# Mutating a minibinder against a chemoreceptor zinc-binding domain protein

The target is a chemoreceptor zinc-binding domain-containing protein from Alphaproteobacteria, possibly just one domain of it: MSEFLDRAMMTHSAVKNRLVRAIKGEENIDYNTIKRDDACEVGKWIYGEGGQKHATSQIFQEFRRTHAEFHQCASNVLLLHRNGKVAEANAELQRGSFEQKSMEIGSCIVRMKKDPSFW

The starting design is a 65-residue minibinder: MSLSERAARIAERIAREKGERNPDMVLYMALEELLEEDGVEEFTREEMREVRRVARRVLRRLRRE

The two are predicted to dock like this:
């Protein structure tokens, strides 16, 4: 459903803002929780109904992989900050691997919305 | 017209008509329209970065208005 995909985009967009607050010390984010790609609403869909319906779709497979990588990149930002590497954490958010996966998530979501076999 | 010029026009319309100011959401909505216009399934990484740069520039300009 396209409403779910729009919400998925909003949810992933919000992760960036949470990470910015976390490296400023304004929010606590659990490293082990953010690293998991199966606990968020999108992850539950990927490993539940979405996976049951779309497992053979190349776009879905790419989205699942990219979503997992997005969570890994998010956890790396927290790890860099935890190790005192604040400038490197910020660089990852703005122009590094996290930023790249954030754009790729959006691209995957648009492609799924346009594919009639999903909807 | 160029990808950048089309992206700027689309981003401005999205921001003004839908009131969207989140750069990631403006990028997402603009990519959806641009892919439809070009009839392609995806843009390259460089093209996506260009659309992102343009969307952010448009939003910065609108904030100053």

The site lies on target helices. It includes nonpolar M9, M10, M103, I109 and V110, acidic D6, E99 and E104, and basic K16, R111, K113 and K114. The binder faces it with helix 2, helix 3 and nearby loops.

All structures and binding effects here are computed, not measured. Each candidate mutates the best design so far and is compared with it.

## The two helices and their connecting loop

Would Y28G/R52M hurt how this binder is predicted to stick to the target?

Result: Yes, it is predicted to hurt, and no reliable pose emerges. In helix 2, binder Y28 lies against target M9, I109 and V110 and hydrogen-bonds to D6 and K113. In helix 3, binder R52 pairs with target E99. Glycine removes the ring and methionine the charge, so either could be responsible.

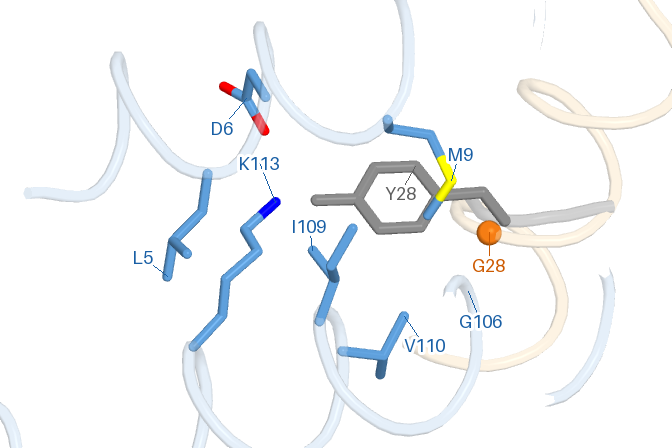
Y28G near target D6, M9, I109, V110 and K113, with the old side chain gray, the new one orange and target residues blue. Here and below, any dashes link polar atoms that lie close in one sampled model; the text counts only contacts that most of the models share.

True or false: E41D would boost the binder's predicted affinity.

Result: False; predicted affinity stays level. This loop residue only grazes target R111 as either acid, so shortening it changes little here.

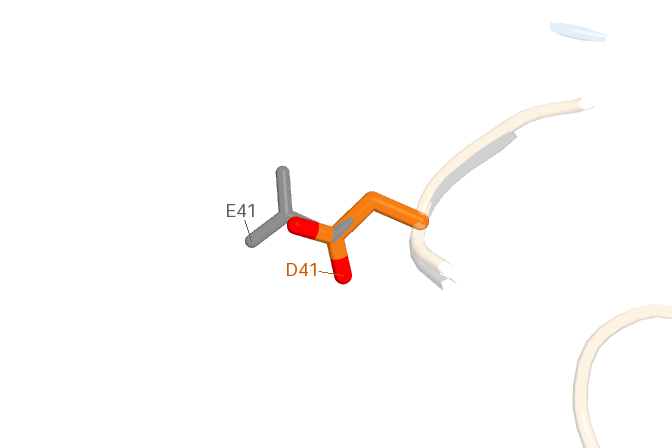
E41D, with no target residue close enough to be drawn.

Is modelled binding lost with L35F?

Result: No, it is preserved. The ring rests on target V110 and K114, as the helix 2 leucine does, and binder E32 gains a salt bridge to K114. The extra bulk fits without evident benefit.

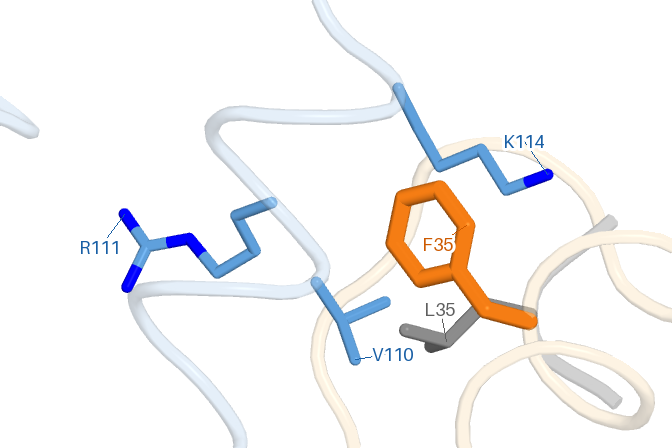
L35F beside target V110, R111 and K114.

Classify L35I as affinity-enhancing, affinity-reducing or neutral in the model.

Result: Predicted to be affinity-reducing. Leucine's contacts with target V110 and K114 give way to an uncertain pose. Isoleucine is equally large and similarly nonpolar, so shape may matter, but no contacts are available to show how.

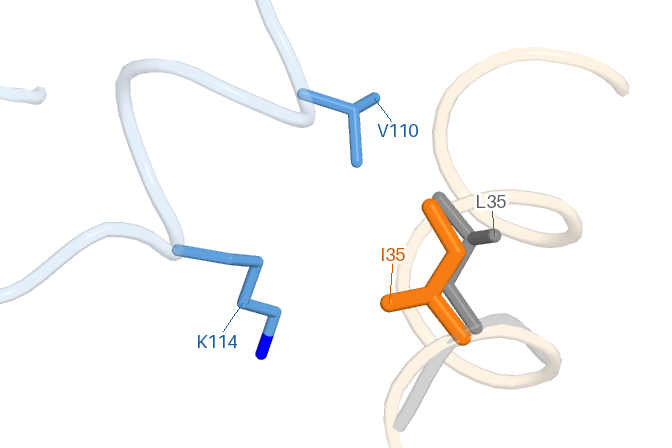
L35I beside target V110 and K114.

Would R49K weaken predicted binding?

Result: No, likely no real effect. In helix 3, lysine keeps arginine's contact with target M103 but drops its hydrogen bond to Q100. Binder D24 also loses its bond to target S13. Both seem dispensable here, and the starting design still stands.

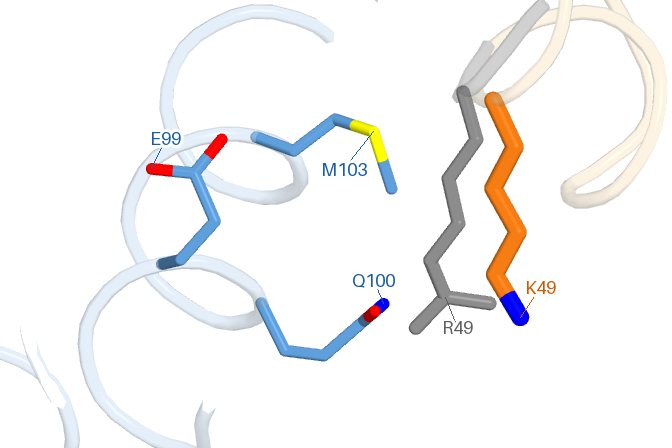
R49K near target E99, Q100 and M103.

True or false: M29Y/R45I would raise predicted affinity.

Result: True, predicted affinity rises sharply, making this the best design so far. Binder M29, in helix 2, has no steady target contact, and tyrosine only brushes target D6 and K113. In helix 3, isoleucine gives up R45's salt bridge to target E104 and lightly touches M103.

Binder L27 and M48 now settle against target M103, while binder R49 leaves it. Better nonpolar packing around that methionine may explain the gain, though neither mutation is tested alone.

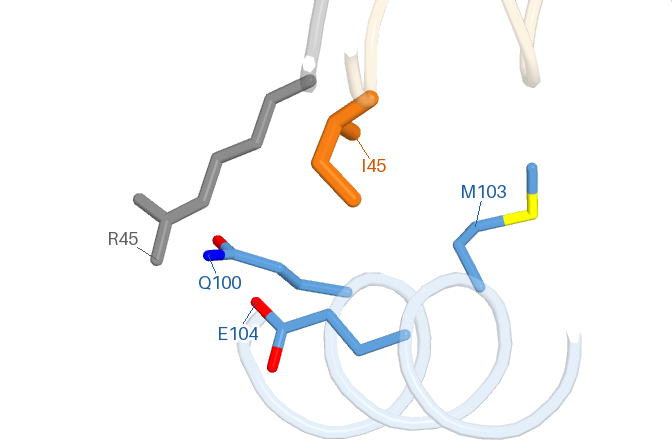
R45I near target Q100, M103 and E104.

Does predicted binding decline with R52K?

Result: No, it holds steady. Lysine loses arginine's close packing against target E99 and M103 but keeps the E99 salt bridge, still near the like charge of target K16. A positive charge may be enough here.

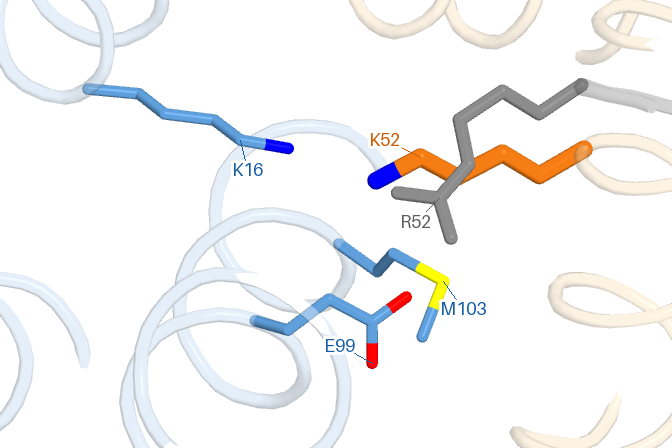
R52K near target K16, E99 and M103.

Is Y29L predicted to be affinity-enhancing, affinity-reducing or neutral?

Result: Neutral in the model. Tyrosine skims target D6 and K113, and leucine skims only K113. The aromatic ring therefore seems unnecessary, although this does not reveal which half of M29Y/R45I helps.

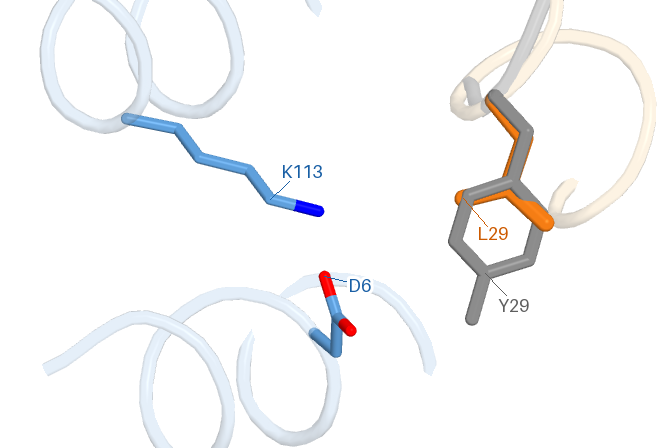
Y29L near target D6 and K113.

Would L35V hurt the binder's modelled hold on the target?

Result: No, it should help, and V35 is carried forward. Valine keeps leucine's contact with target K114 but leaves V110. Binder E32 gains a hydrogen bond to K114 involving the backbone, and binder D24 a salt bridge to target K16.

A smaller side chain may let helix 2 sit differently. Valine and isoleucine both branch next to the backbone, so branching alone cannot explain L35I, which was also tried on an earlier design.

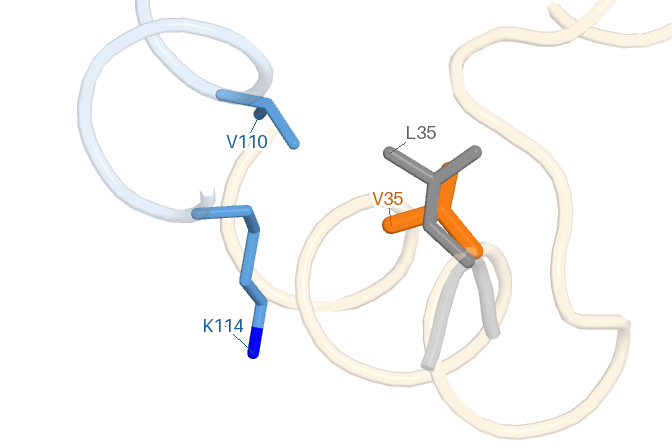
L35V beside target V110 and K114.

True or false: E41D, tried on this newer design, would boost predicted affinity.

Result: False; predicted affinity goes down. Either acid still only grazes target R111, but hydrogen bonds disappear between binder E42 and target S107 and between binder E32 and target K114. The cost seems indirect and dependent on the surrounding design.

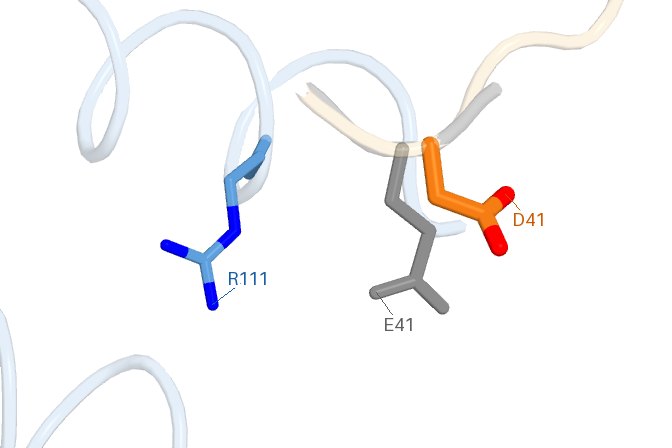
E41D near target R111.

## Polar contacts around the rim

Is predicted binding lost with N22D/R49E?

Result: Yes, it declines steeply. Beforehand, binder N22, in a loop, hydrogen-bonds to target S13, and binder R49 bridges to target E99 and lies against M103. The binder then shifts, putting its D22 with target K114 and its E49 near acidic target D6. Repulsion from E99 could drive the move, but the two mutations cannot be separated.

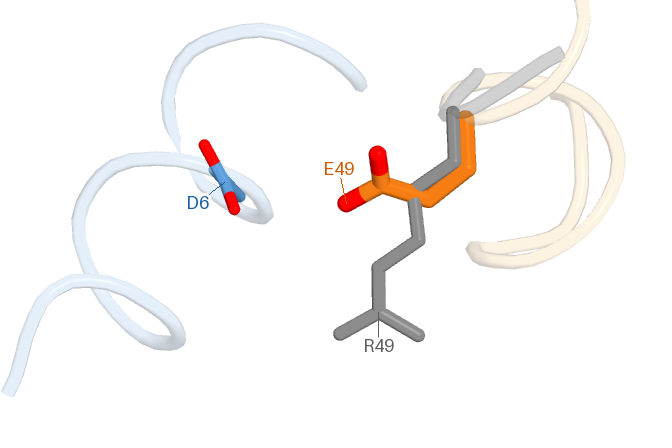
R49E near target D6, with the old binder laid onto the new pose.

Classify the predicted effect of R49K on the current design: enhancing, reducing or neutral?

Result: Affinity-reducing in the model. Lysine stays against target M103 but loses the E99 salt bridge, and binder D24 loses its bridge to target K16. Arginine has no E99 bridge to lose in the starting design, which may be why the same swap is harmless there.

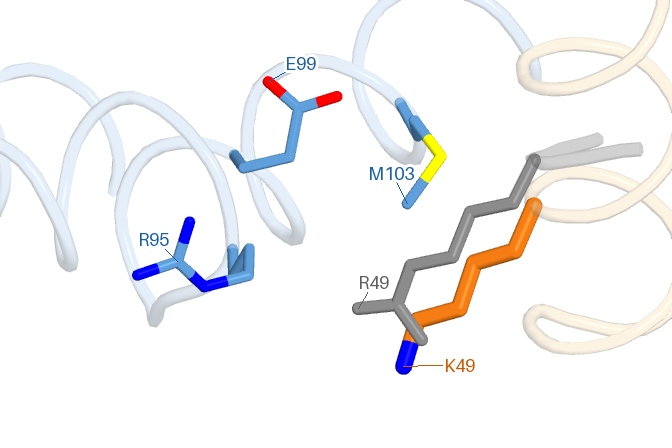
R49K near target R95, E99 and M103.

Would E36L harm predicted binding?

Result: Yes, the predicted harm is large. In helix 2, glutamate forms a salt bridge with target K114, whereas leucine finds no stable partner. The pose moves, and binder E32 loses its hydrogen bond to K114. The charge pair probably helps hold this end of the helix in place.

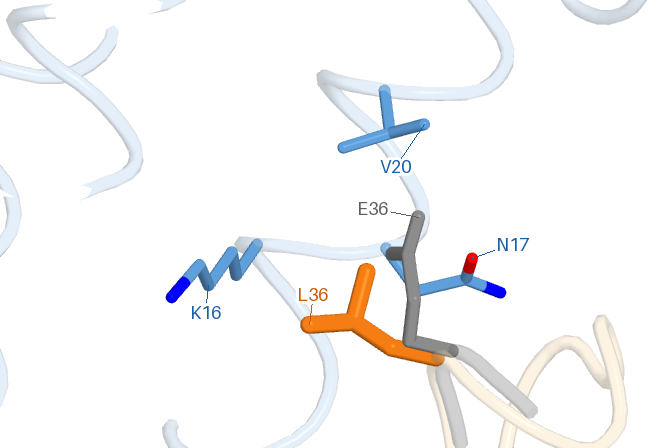
E36L near target K16, N17 and V20, with the old binder laid onto the new pose.

## Around target M103

True or false: L27F would increase predicted affinity.

Result: True, predicted affinity goes up, and F27 joins the best design so far. In helix 2, leucine hardly reaches target M103, while phenylalanine sits against it. Binder L31 also meets target S107, and binder D24 hydrogen-bonds to target S13. Aromatic rings pair well with methionine, which may outweigh binder E32's lost contacts around target K113 and K114.

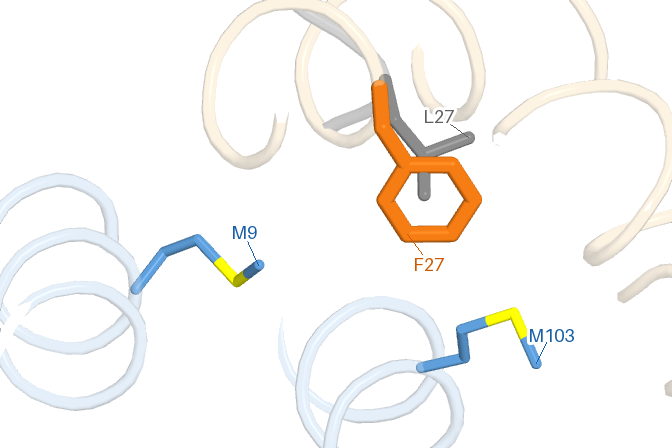
L27F beside target M9 and M103.

Is modelled binding lost with R49Y?

Result: No, it is preserved. Tyrosine keeps the contact with target M103 and trades the E99 salt bridge for a hydrogen bond to the backbone of target R95. Binder R52 gains one to the backbone of target Q94. These bonds may supply compensation that lysine does not. R49 stays.

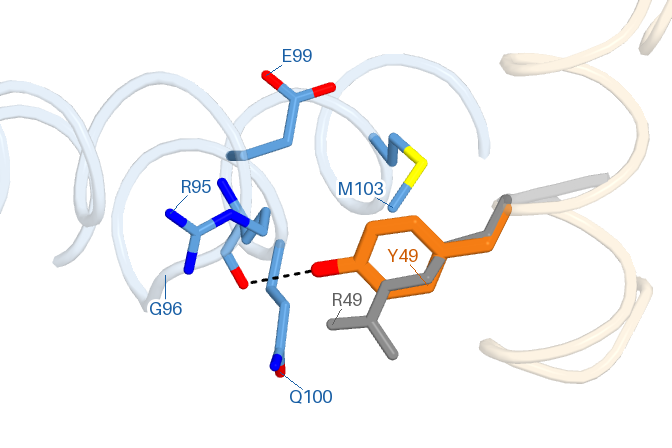
R49Y near target R95, E99, Q100 and M103.

## The middle of the site and its charged borders

Classify Y28N/M48F as enhancing, reducing or neutral for predicted affinity.

Result: Strongly affinity-reducing in the model, with no dependable pose. Asparagine is probably too small and polar to replace binder Y28 over target M9, I109 and V110. In helix 3, phenylalanine might also crowd target M103 and S107, where flexible binder M48 fits. Their separate effects are unknown.

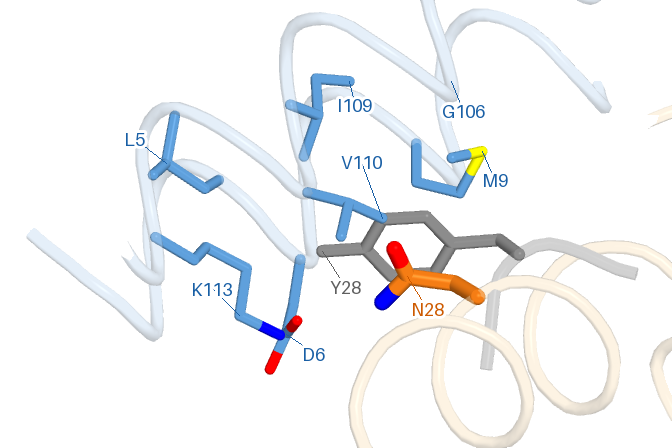
Y28N near target D6, M9, I109, V110 and K113.

Would E32N/E36K hurt predicted binding?

Result: Yes, it is predicted to hurt badly, leaving the pose unresolved. Binder E32 lies on target V110 and bridges to K113, while binder E36 bridges to target K114. Neutralizing one acid and reversing the other probably spoils the match to these lysines, though the blame cannot be divided.

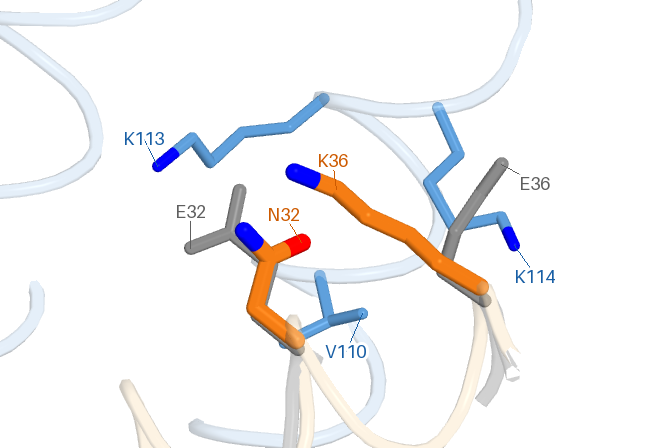
E32N/E36K near target V110, K113 and K114, with the variant laid onto the earlier design's pose.

True or false: Y28R would boost predicted affinity.

Result: False; predicted affinity falls sharply. Arginine gains a salt bridge to target D6 and keeps touching M9, but abandons I109 and V110. It also replaces the hydrogen bond to target K113 with a like-charge encounter. This single mutation suggests that tyrosine's nonpolar ring and neutral hydroxyl suit the spot better than a charge does.

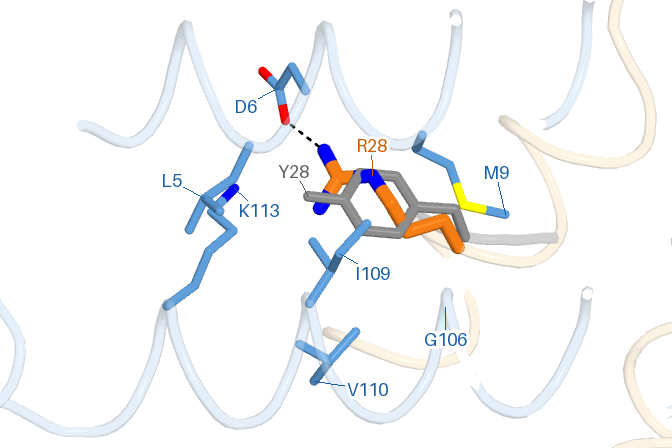
Y28R near target D6, M9, I109, V110 and K113.

Does modelled binding decline with R56K?

Result: No, it is about the same, so R56 stays. In helix 3, arginine sits near positively charged target K16, while lysine just brushes target Q94. Easing that apparent repulsion brings no clear benefit.

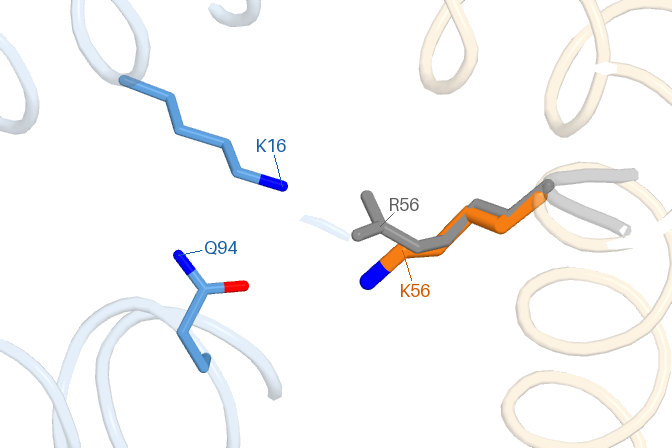
R56K near target K16 and Q94.

## What the target wants

The best design overall carries L27F/M29Y/L35V/R45I. It has a confidently modelled interface and is predicted to bind far better than the start: MSLSERAARIAERIAREKGERNPDMVFYYALEELVEEDGVEEFTIEEMREVRRVARRVLRRLRRE

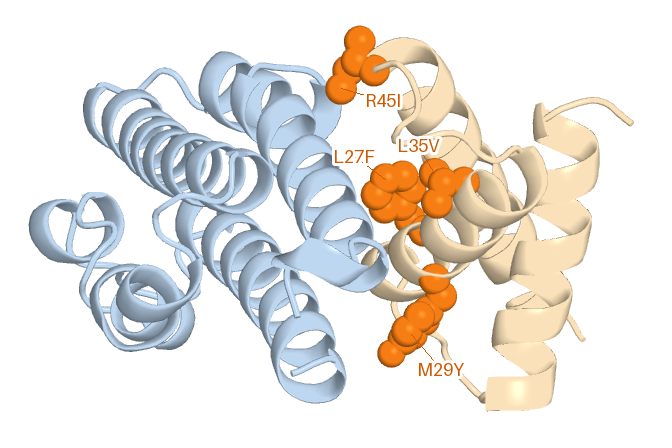
The final complex, with the target pale blue, the binder pale orange and side chains that differ from the start as orange spheres.

The predictions favor a nonpolar center bordered by matched charges. Binder Y28 covers target M9, I109 and V110 while hydrogen-bonding to D6 and K113, and every candidate that replaces it fares worse. Target M103 favors nonpolar neighbors, notably binder F27, accompanied by I45 and M48.

At the borders, the predictions favor acids at binder positions 32 and 36, facing target K113 and K114, and a positive charge at binder 52, facing target E99. Binder 49 does best with arginine or tyrosine, and binder 35 with a small valine. Binder positions 29 and 56 tolerate the single swaps tried.

The changes to avoid are removing the ring of binder Y28, losing the acid of binder E36, and probably placing an acid opposite target E99. Even conservative swaps such as E41D and R49K need rechecking, since their predicted cost changes with the rest of the design.